Editing a nanobody against the chaperone DnaJ

The target is the molecular chaperone DnaJ from Puniceicoccales, or possibly one domain of it. The site is a mostly helical surface, with a few loop residues, where hydrophobic side chains mix with polar and charged ones.

Target sequence: MKKSQIFQTKVDEQPDNSLFRFSLGQALHEEGAASESIPHLQHCADSREDWMLPRILLGKALLQAGRPSEAKPILEKALNLAVEQHHDDPAGELRALIADL

The binder is a nanobody of 126 residues, which starts as: DVQLVESGGGLVQAGGSLRVSCAASGRTFSIQGMGWFRQAPGKEREFVAAIRWIDDSTYYADSVKGRFTISRDSAKNTVYLQMNSLKPEDTAVYYCAATRWPLLYGDLLGDDDLYWGQGTQVTVSS

Modelled complex:
């Protein structure tokens, strides 16, 4: 059974659980279905202002879905979080990604 | 692409204290939880403690509750295990572990995607 199927069941049972939503979104990304992750990762981003990783995944999913104008502010927020939280590698990746938008 | 390096193991008398550390390097931004396992000679590796990265929720095996404390330094991607009131049965190799998945059930057991350190020996003499 795919991880996304397992986490979808958990989300269906507890739709407001941000950890289940994040796990589903990350599994969908790894399974090549990143566009399907968008509503789940948006939920994670809305739940916590300081949560960098769902914002990175959300922004990338929006780019893959052809929605760069929506992705840009999300990736910029993720970059600010990466700098504040001392995540140098993602900060470098985010700067490069944003520059191409 | 995550490397884990344990330190701080050693020899200590029963009733004593010791702190072990685990530093993560590489693509550490993907870490959603870290923790400790231990393996005594002739025994299976067992869960000791874990900490969830997003909210610092902590989880402990029953055998160490009240004696061991897990903590982390968010700025350094480092997790610590403070071990107090040590007993000879705490003697083991202590392994650091990390996961990209949230600690949904409070421990790292059954996750095939764990990153592992090489371990640090803790020996408690009577």
């Amino acid at each position: 059974m795919k991880k996304s199927q397992i986490f979808q069941t958990k989300v269906d049972e507890q739709p407001d659980n941000s950890l289940f939503r994040f796990s589903l979104g990350q599994a969908l990304h790894e399974e090549g279905a990143a566009s399907e992750s968008i509503p789940h990762l948006q939920h994670c981003a809305d739940s916590r202002e300081d949560w960098m990783l769902p914002r990175i995944l959300l922004g990338k999913a929006l780019l893959q879905a052809g929605r760069p104008s929506e992705a840009k502010p999300i990736l910029e927020k993720a970059l600010n979080l990466a700098v504040e939280q001392h995540h140098d590698d993602p900060a470098g990746e985010l700067r490069a990604l944003i520059a191409d938008l | 692409d995550v490397q884990l390096v344990e330190s701080g193991g050693g020899l200590v008398q029963a009733g004593g204290s010791l702190r072990v550390s685990c530093a993560a390097s590489g693509r550490t931004f993907s870490i959603q939880g870290m923790g400790w396992f231990r393996q005594a000679p002739g025994k299976e590796r067992e869960f000791v403690a874990a900490i969830r990265w997003i909210d610092d929720s902590t989880y402990y095996a029953d055998s160490v509750k009240g004696r061991f404390t897990i903590s982390r330094d968010s700025a350094k991607n480092t997790v610590y295990l403070q071990m107090n009131s040590l007993k000879p049965e705490d003697t083991a190799v202590y392994y650091c572990a990390a996961t990209r998945w949230p600690l949904l059930y409070g421990d790292l057991l059954g996750d095939d995607d764990l990153y592992w350190g090489q371990g640090t020996q803790v020996t408690v003499s009577s």

Every structure and binding outcome here comes from prediction, and none from measurement. Numbering is sequential along each chain and follows no antibody scheme.

All three binding loops of the starting nanobody reach the target. In CDR1, F29 lies against target L53 and P90, and Q32 against F22. In CDR2, R52 meets target L19, and I54 meets R48 and W51. CDR3 contributes R100, W101, P102, L104 and D113. Each trial edits the parent sequence, meaning the best design so far, and is compared with it.

1. D56→G + G106→D removes an aspartate from CDR2 and adds one to CDR3, at positions with no steady hold on the target. Does this variant lose affinity? Prediction: No, it gains affinity, and becomes the parent sequence. Neither new residue makes a lasting contact, so the contacts do not explain the gain. Moving a glycine and a charge may alter the shapes the loops prefer.

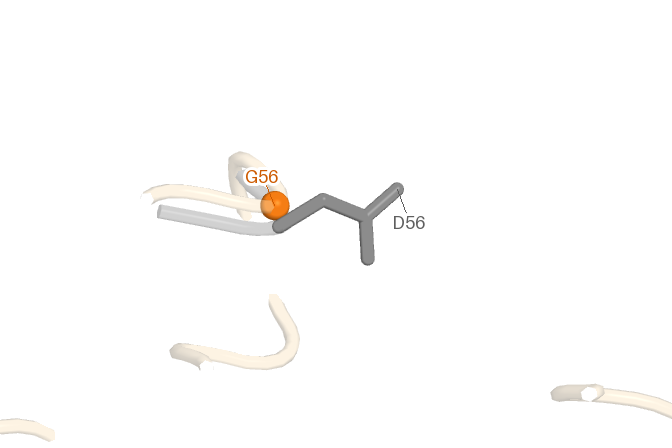
The D56→G edit, old side chain gray and new orange; target residues, blue in other close-ups, are too distant to be drawn. Here and below, any dashes link polar atoms that lie close in one sampled model; the text goes by what most predictions agree on, which may be fewer bonds.

2. R52→K + W101→T changes the CDR2 arginine resting on target L19 and the CDR3 tryptophan spanning target K3, F7, S23, Q26 and A27. Is binding stronger or weaker? Prediction: Much weaker, and the parent sequence stays. The nanobody can no longer be placed on the target with confidence. Threonine cannot cover the area of a tryptophan ring, a likely cause, although the lysine may contribute.

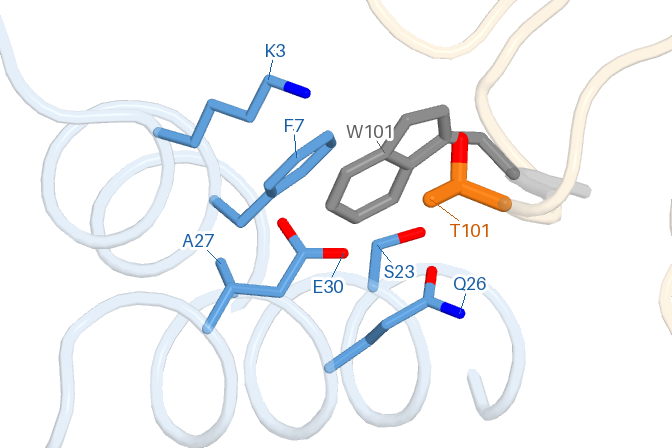
W101→T with target K3, F7, S23, Q26, A27 and E30.

3. D55→E + P102→G alters a CDR2 aspartate that grazes target R48 and a CDR3 proline lying on target L19 and F22. Is this an improvement over the parent sequence? Prediction: No, binding is on par, and the edits are not kept. E55 skims target L19 and R48, while G102 forms a backbone hydrogen bond to S23. Binder D106 gains a salt bridge to target K10, and binder L108 and L109 reach I6 and K3 respectively. These gains may just offset the lost proline packing.

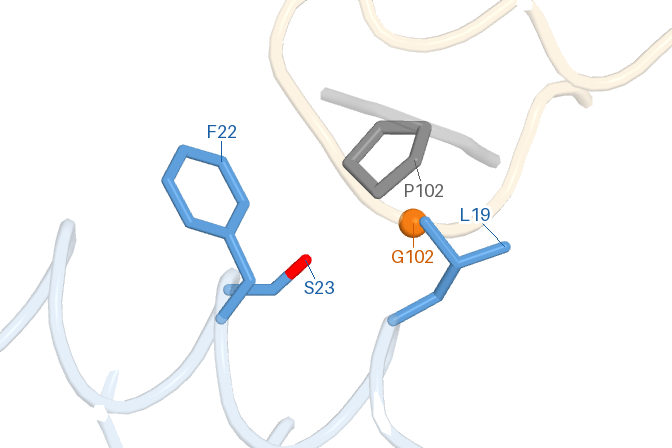
P102→G with target L19, F22 and S23.

4. I54→D + L103→Y replaces two hydrophobic residues. In CDR2, I54 sits against target R48 and W51, with a backbone hydrogen bond to R48; in CDR3, L103 touches target F7 and F20. What is the impact on binding strength? Prediction: It decreases, so both edits are dropped. Y103 keeps the leucine's partners and adds target K10, but D54 only brushes L19. Neighboring contacts shift too, though losing the hold on R48 and W51 is the likeliest cost.

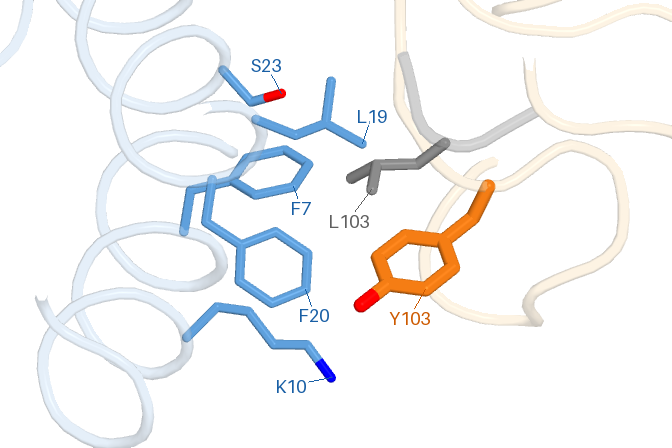
L103→Y with target F7, K10, L19, F20 and S23.

5. W101→Y + P102→V edits adjacent CDR3 residues, the tryptophan covering target K3, F7, S23, Q26 and A27 and the proline on L19 and F22. Does this variant lose affinity? Prediction: Yes, a great deal, and it is set aside. Y101 keeps those partners and hydrogen-bonds to target E30; V102 touches L19 and S23, with a backbone bond to the latter. However, binder F29 loses target H87, and I54 loses its bond to R48, suggesting that the other loops sit less well.

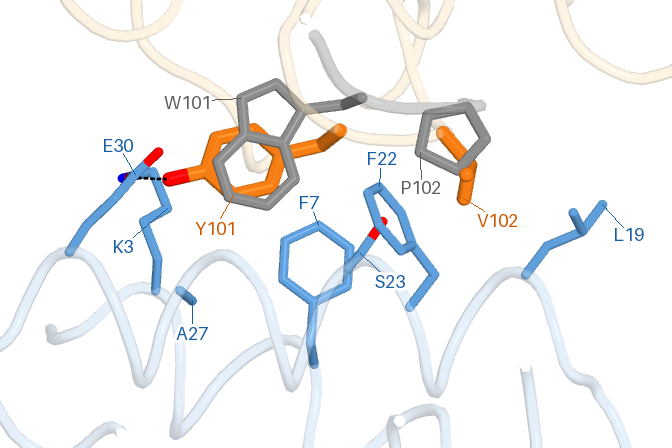
W101→Y + P102→V with target K3, F7, L19, F22, S23, A27 and E30.

6. Q32→R + R52→K changes the CDR1 residue on target F22 and the CDR2 residue on target L19. Which word fits the binding, stronger or weaker? Prediction: Weaker, by a wide margin, so the parent sequence stands. No reliable binding arrangement emerges. A long, charged arginine may suit this hydrophobic patch poorly, but R52→K also appears in trial 2 and could share the blame.

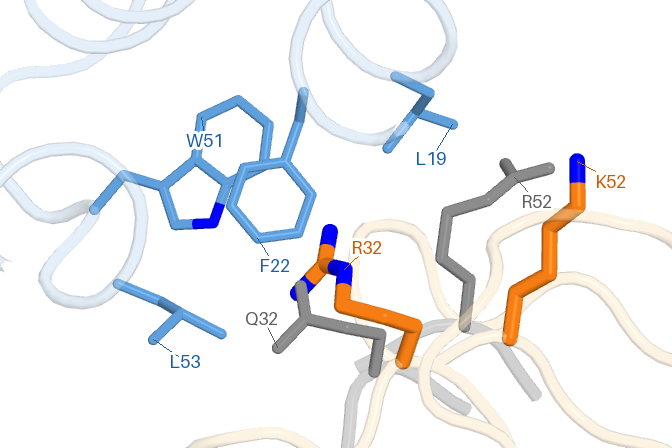
Q32→R + R52→K with target L19, F22, W51 and L53.

7. S30→D + I54→L + W101→G edits all three loops. S30 grazes target L53, I54 holds R48 and W51, and W101 covers its helical patch around F7 and S23. Does this improve on the parent sequence? Prediction: No, binding takes a large step backward, and nothing is kept. The model finds no convincing complex. Removing the whole tryptophan side chain is the most plausible cause, though the three edits cannot be separated.

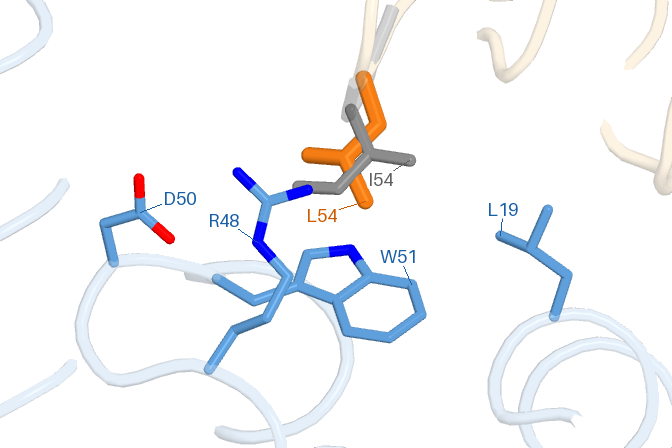
I54→L with target L19, R48, D50 and W51.

8. P102→R + L108→D puts two charges into CDR3, where the proline contacts target L19 and F22 and the leucine leans on target K10. How does binding strength respond? Prediction: It decreases sharply, leaving the parent sequence in place. The binder's position is too uncertain to assign contacts. Arginine may crowd the interface, or aspartate may be a poor substitute for leucine's nonpolar packing, even near a lysine.

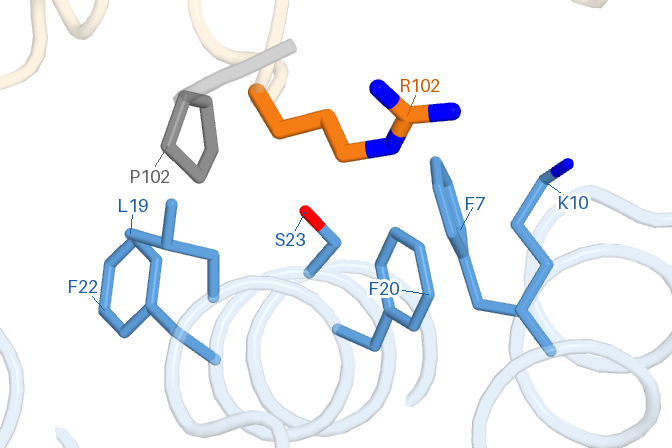
P102→R with target F7, K10, L19, F20, F22 and S23.

9. P102→A + L103→G trims two CDR3 residues, the proline on target L19 and F22 and the leucine on F7 and F20. Does this variant lose affinity? Prediction: No, it gains affinity, and is the new parent sequence. A102 keeps target L19 and adds a backbone hydrogen bond to S23, while G103 only skims L19 and F20. Binder L104 now reaches target K10, D111 forms a salt bridge with K3, and D113 settles against that same lysine. A more flexible loop may let these neighbors fit better.

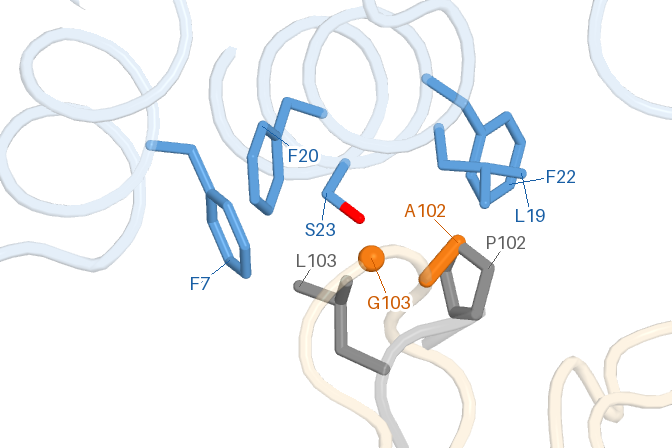
P102→A + L103→G with target F7, L19, F20, F22 and S23.

10. A102→S + Y105→F adds one hydroxyl to CDR3 and removes another. A102 touches target L19 and bonds to S23, whereas Y105 hardly reaches L19. Is binding stronger or weaker? Prediction: Far weaker, so neither edit stays. S102 keeps alanine's contacts and adds hydrogen bonds to target S23 and the L19 backbone; F105 has no lasting contact. Binder L104 loses target K10, and D111 loses its bridge to K3. The new bonds may not repay those losses and the cost of taking a hydroxyl out of water.

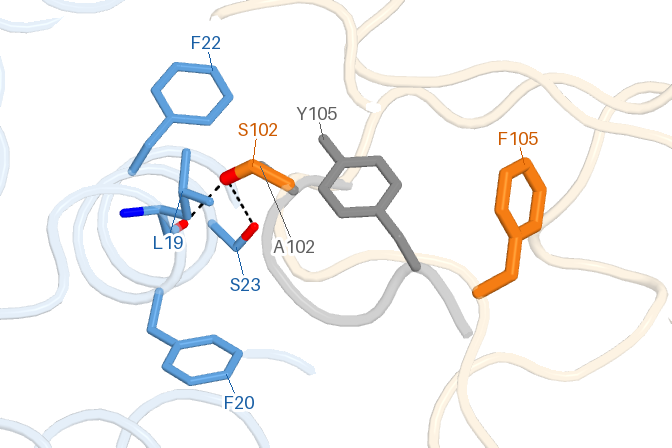
A102→S + Y105→F with target L19, F20, F22 and S23.

11. R27→Q + F29→M edits CDR1, where R27 now forms a salt bridge with target E93 and F29 nestles among target M52, L53, H87 and P90. Is this variant an improvement? Prediction: No, it is a large step backward in binding, and is discarded. Q27 makes no steady contact, M29 retains only P90, and binder L104 loses target F20. A flexible methionine probably fills this patch less well than a ring, and the missing salt bridge may add to the loss.

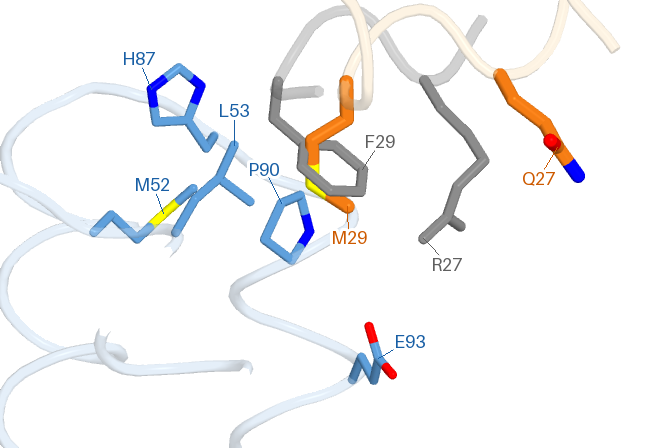
R27→Q + F29→M with target M52, L53, H87, P90 and E93.

12. R52→W + L104→M replaces the CDR2 arginine on target L19 and the CDR3 leucine on target F7, K10 and F20. What is the impact on binding strength? Prediction: It is essentially unaffected, and the parent sequence is retained. W52 still rests on L19, but M104 has no stable contact and binder D111 loses its bridge to K3. Binder A102 picks up target F20 and L108 picks up K10, so neighbors may be covering for the leucine.

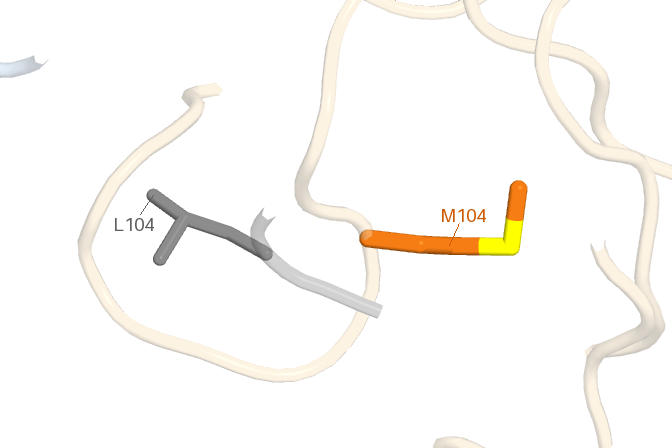
L104→M, with the old binder laid onto the new pose and no target residue near enough to draw.

13. Q32→M + R52→S + A102→E changes one residue per loop. Q32 lies on target F22, R52 and A102 both touch L19, and A102 has a backbone bond to S23. Does this variant lose affinity? Prediction: No, it gains affinity, and all three edits pass into the parent sequence. M32 covers target L19 and F22 while S52 only grazes L19. E102 keeps the S23 bond and lies against L19 and F20. Binder I54 gains target L19, R100 a hydrogen bond to Q26, and D106 a salt bridge to K10, although binder F29 and L104 shed some packing. Better nonpolar coverage around L19 may explain the gain, but no single edit can be credited.

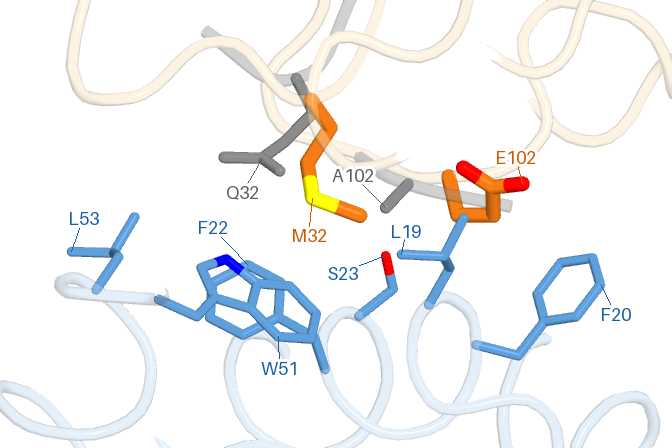
Q32→M + A102→E with target L19, F20, F22, S23, W51 and L53.

14. I54→L + D106→A alters the CDR2 isoleucine on target L19, R48 and W51 and the CDR3 aspartate paired with target K10. Which describes the binding, stronger or weaker? Prediction: Weaker, so the parent sequence stays. L54 keeps L19 and W51 but loses both the packing and the backbone bond to R48. A106 makes no steady contact, while binder F29 regains target L53. The changed branching at 54, the lost salt bridge, or both could be responsible.

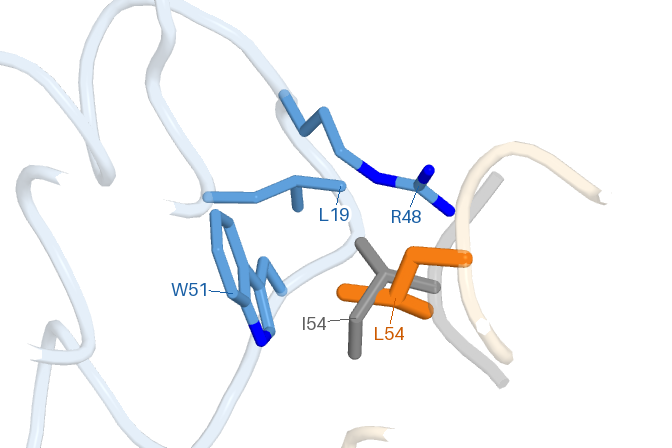
I54→L with target L19, R48 and W51.

15. R27→N + W101→Y changes a CDR1 arginine that currently has no steady partner and the CDR3 tryptophan on target K3, F7, S23, Q26, A27 and E30. Is this an improvement for binding? Prediction: No, it is a step backward, and is not carried on. N27 just reaches target D89. Y101 trades packing against E30 for a hydrogen bond and keeps the other partners. As in trial 5, the smaller ring may cover the same residues less fully.

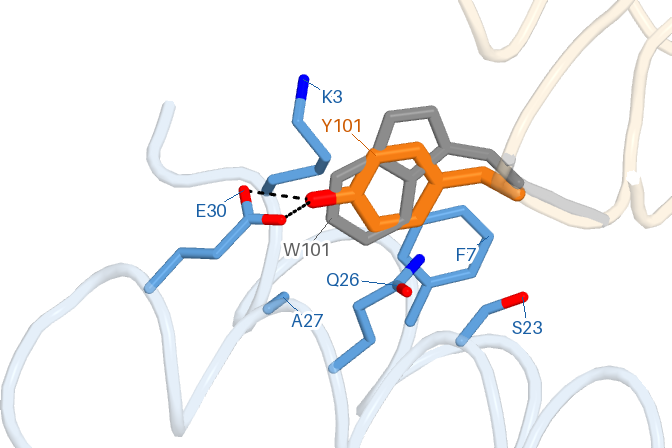
W101→Y with target K3, F7, S23, Q26, A27 and E30.

16. W101→Y + D106→N + D113→T replaces that same tryptophan and neutralizes the CDR3 aspartates paired with target K10 and K3. What happens to binding strength? Prediction: It decreases greatly, and the edits are dropped. Y101 again bonds to target E30, N106 has no lasting contact, and T113 touches K3 without a charge pair. Binder R100 loses a hydrogen bond to Q26, while R27 regains target E93. Losing two salt bridges probably compounds the cost of the smaller ring.

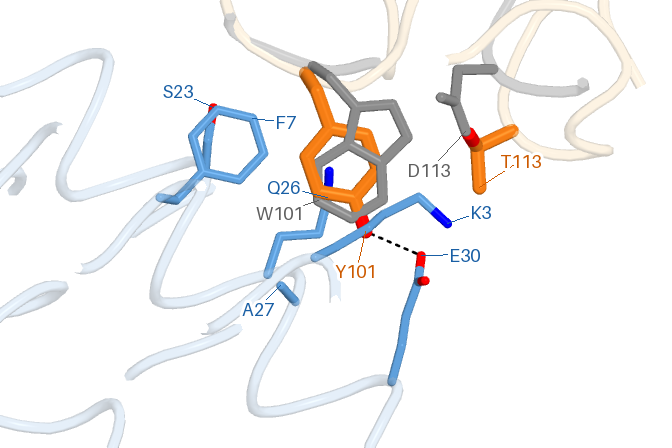
W101→Y + D113→T with target K3, F7, S23, Q26, A27 and E30.

17. E102→L + D113→E edits CDR3, where E102 lies on target L19 and F20 with a backbone bond to S23, and D113 pairs with target K3. Does this variant lose affinity? Prediction: Yes, much affinity is lost, and the parent sequence stands. E113 keeps the salt bridge, but L102 contacts target F7, F20 and S23 without the backbone bond. Binder M32 loses L19, R100 loses a bond to Q26, and D106 loses K10. The branched leucine may displace the loop, though the longer acid at 113 could also contribute.

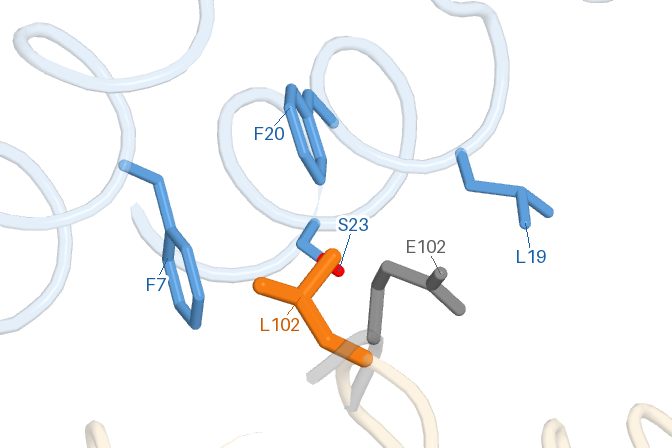
E102→L with target F7, L19, F20 and S23.

The best design overall comes from trial 13. Relative to the start it carries Q32→M + R52→S + D56→G + P102→E + L103→G + G106→D, and it is predicted to bind far better, with a confidently modelled interface.

Final sequence: DVQLVESGGGLVQAGGSLRVSCAASGRTFSIMGMGWFRQAPGKEREFVAAISWIDGSTYYADSVKGRFTISRDSAKNTVYLQMNSLKPEDTAVYYCAATRWEGLYDDLLGDDDLYWGQGTQVTVSS

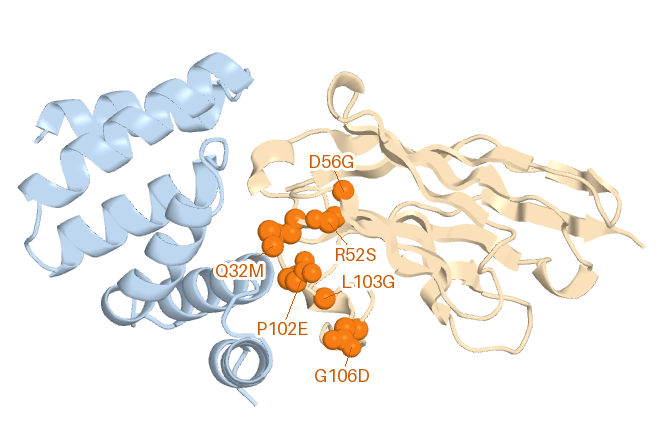
The whole final complex, target pale blue and binder pale orange, with side chains that differ from the start as orange spheres.

The predictions favor a binder that spreads hydrophobic side chains across this site, with the caution that no edit is tested alone. Binder position 101 suits tryptophan, spanning target K3, F7, S23, Q26, A27 and E30; every variant replacing it fares worse, even with tyrosine. Position 29 suits phenylalanine against target M52, H87 and P90, position 32 methionine over L19 and F22, and position 54 isoleucine against L19, R48 and W51. Binder L108 adds packing against target I6, K10 and F20.

Around that core, the predictions favor complementary charges: binder D106 with target K10, D113 with K3, and R100 with E30, alongside its hydrogen bonds to Q26. Position 102 is sensitive to context. Alanine and glutamate, next to glycine at 103, appear in improved designs with a backbone bond to target S23, but that bond alone does not ensure a gain. The predictions argue against the variants with valine, leucine, serine or arginine at 102, and against shrinking the aromatic residues at 29 and 101, loosening the hold on target R48, or neutralizing the acids that face target K3 and K10.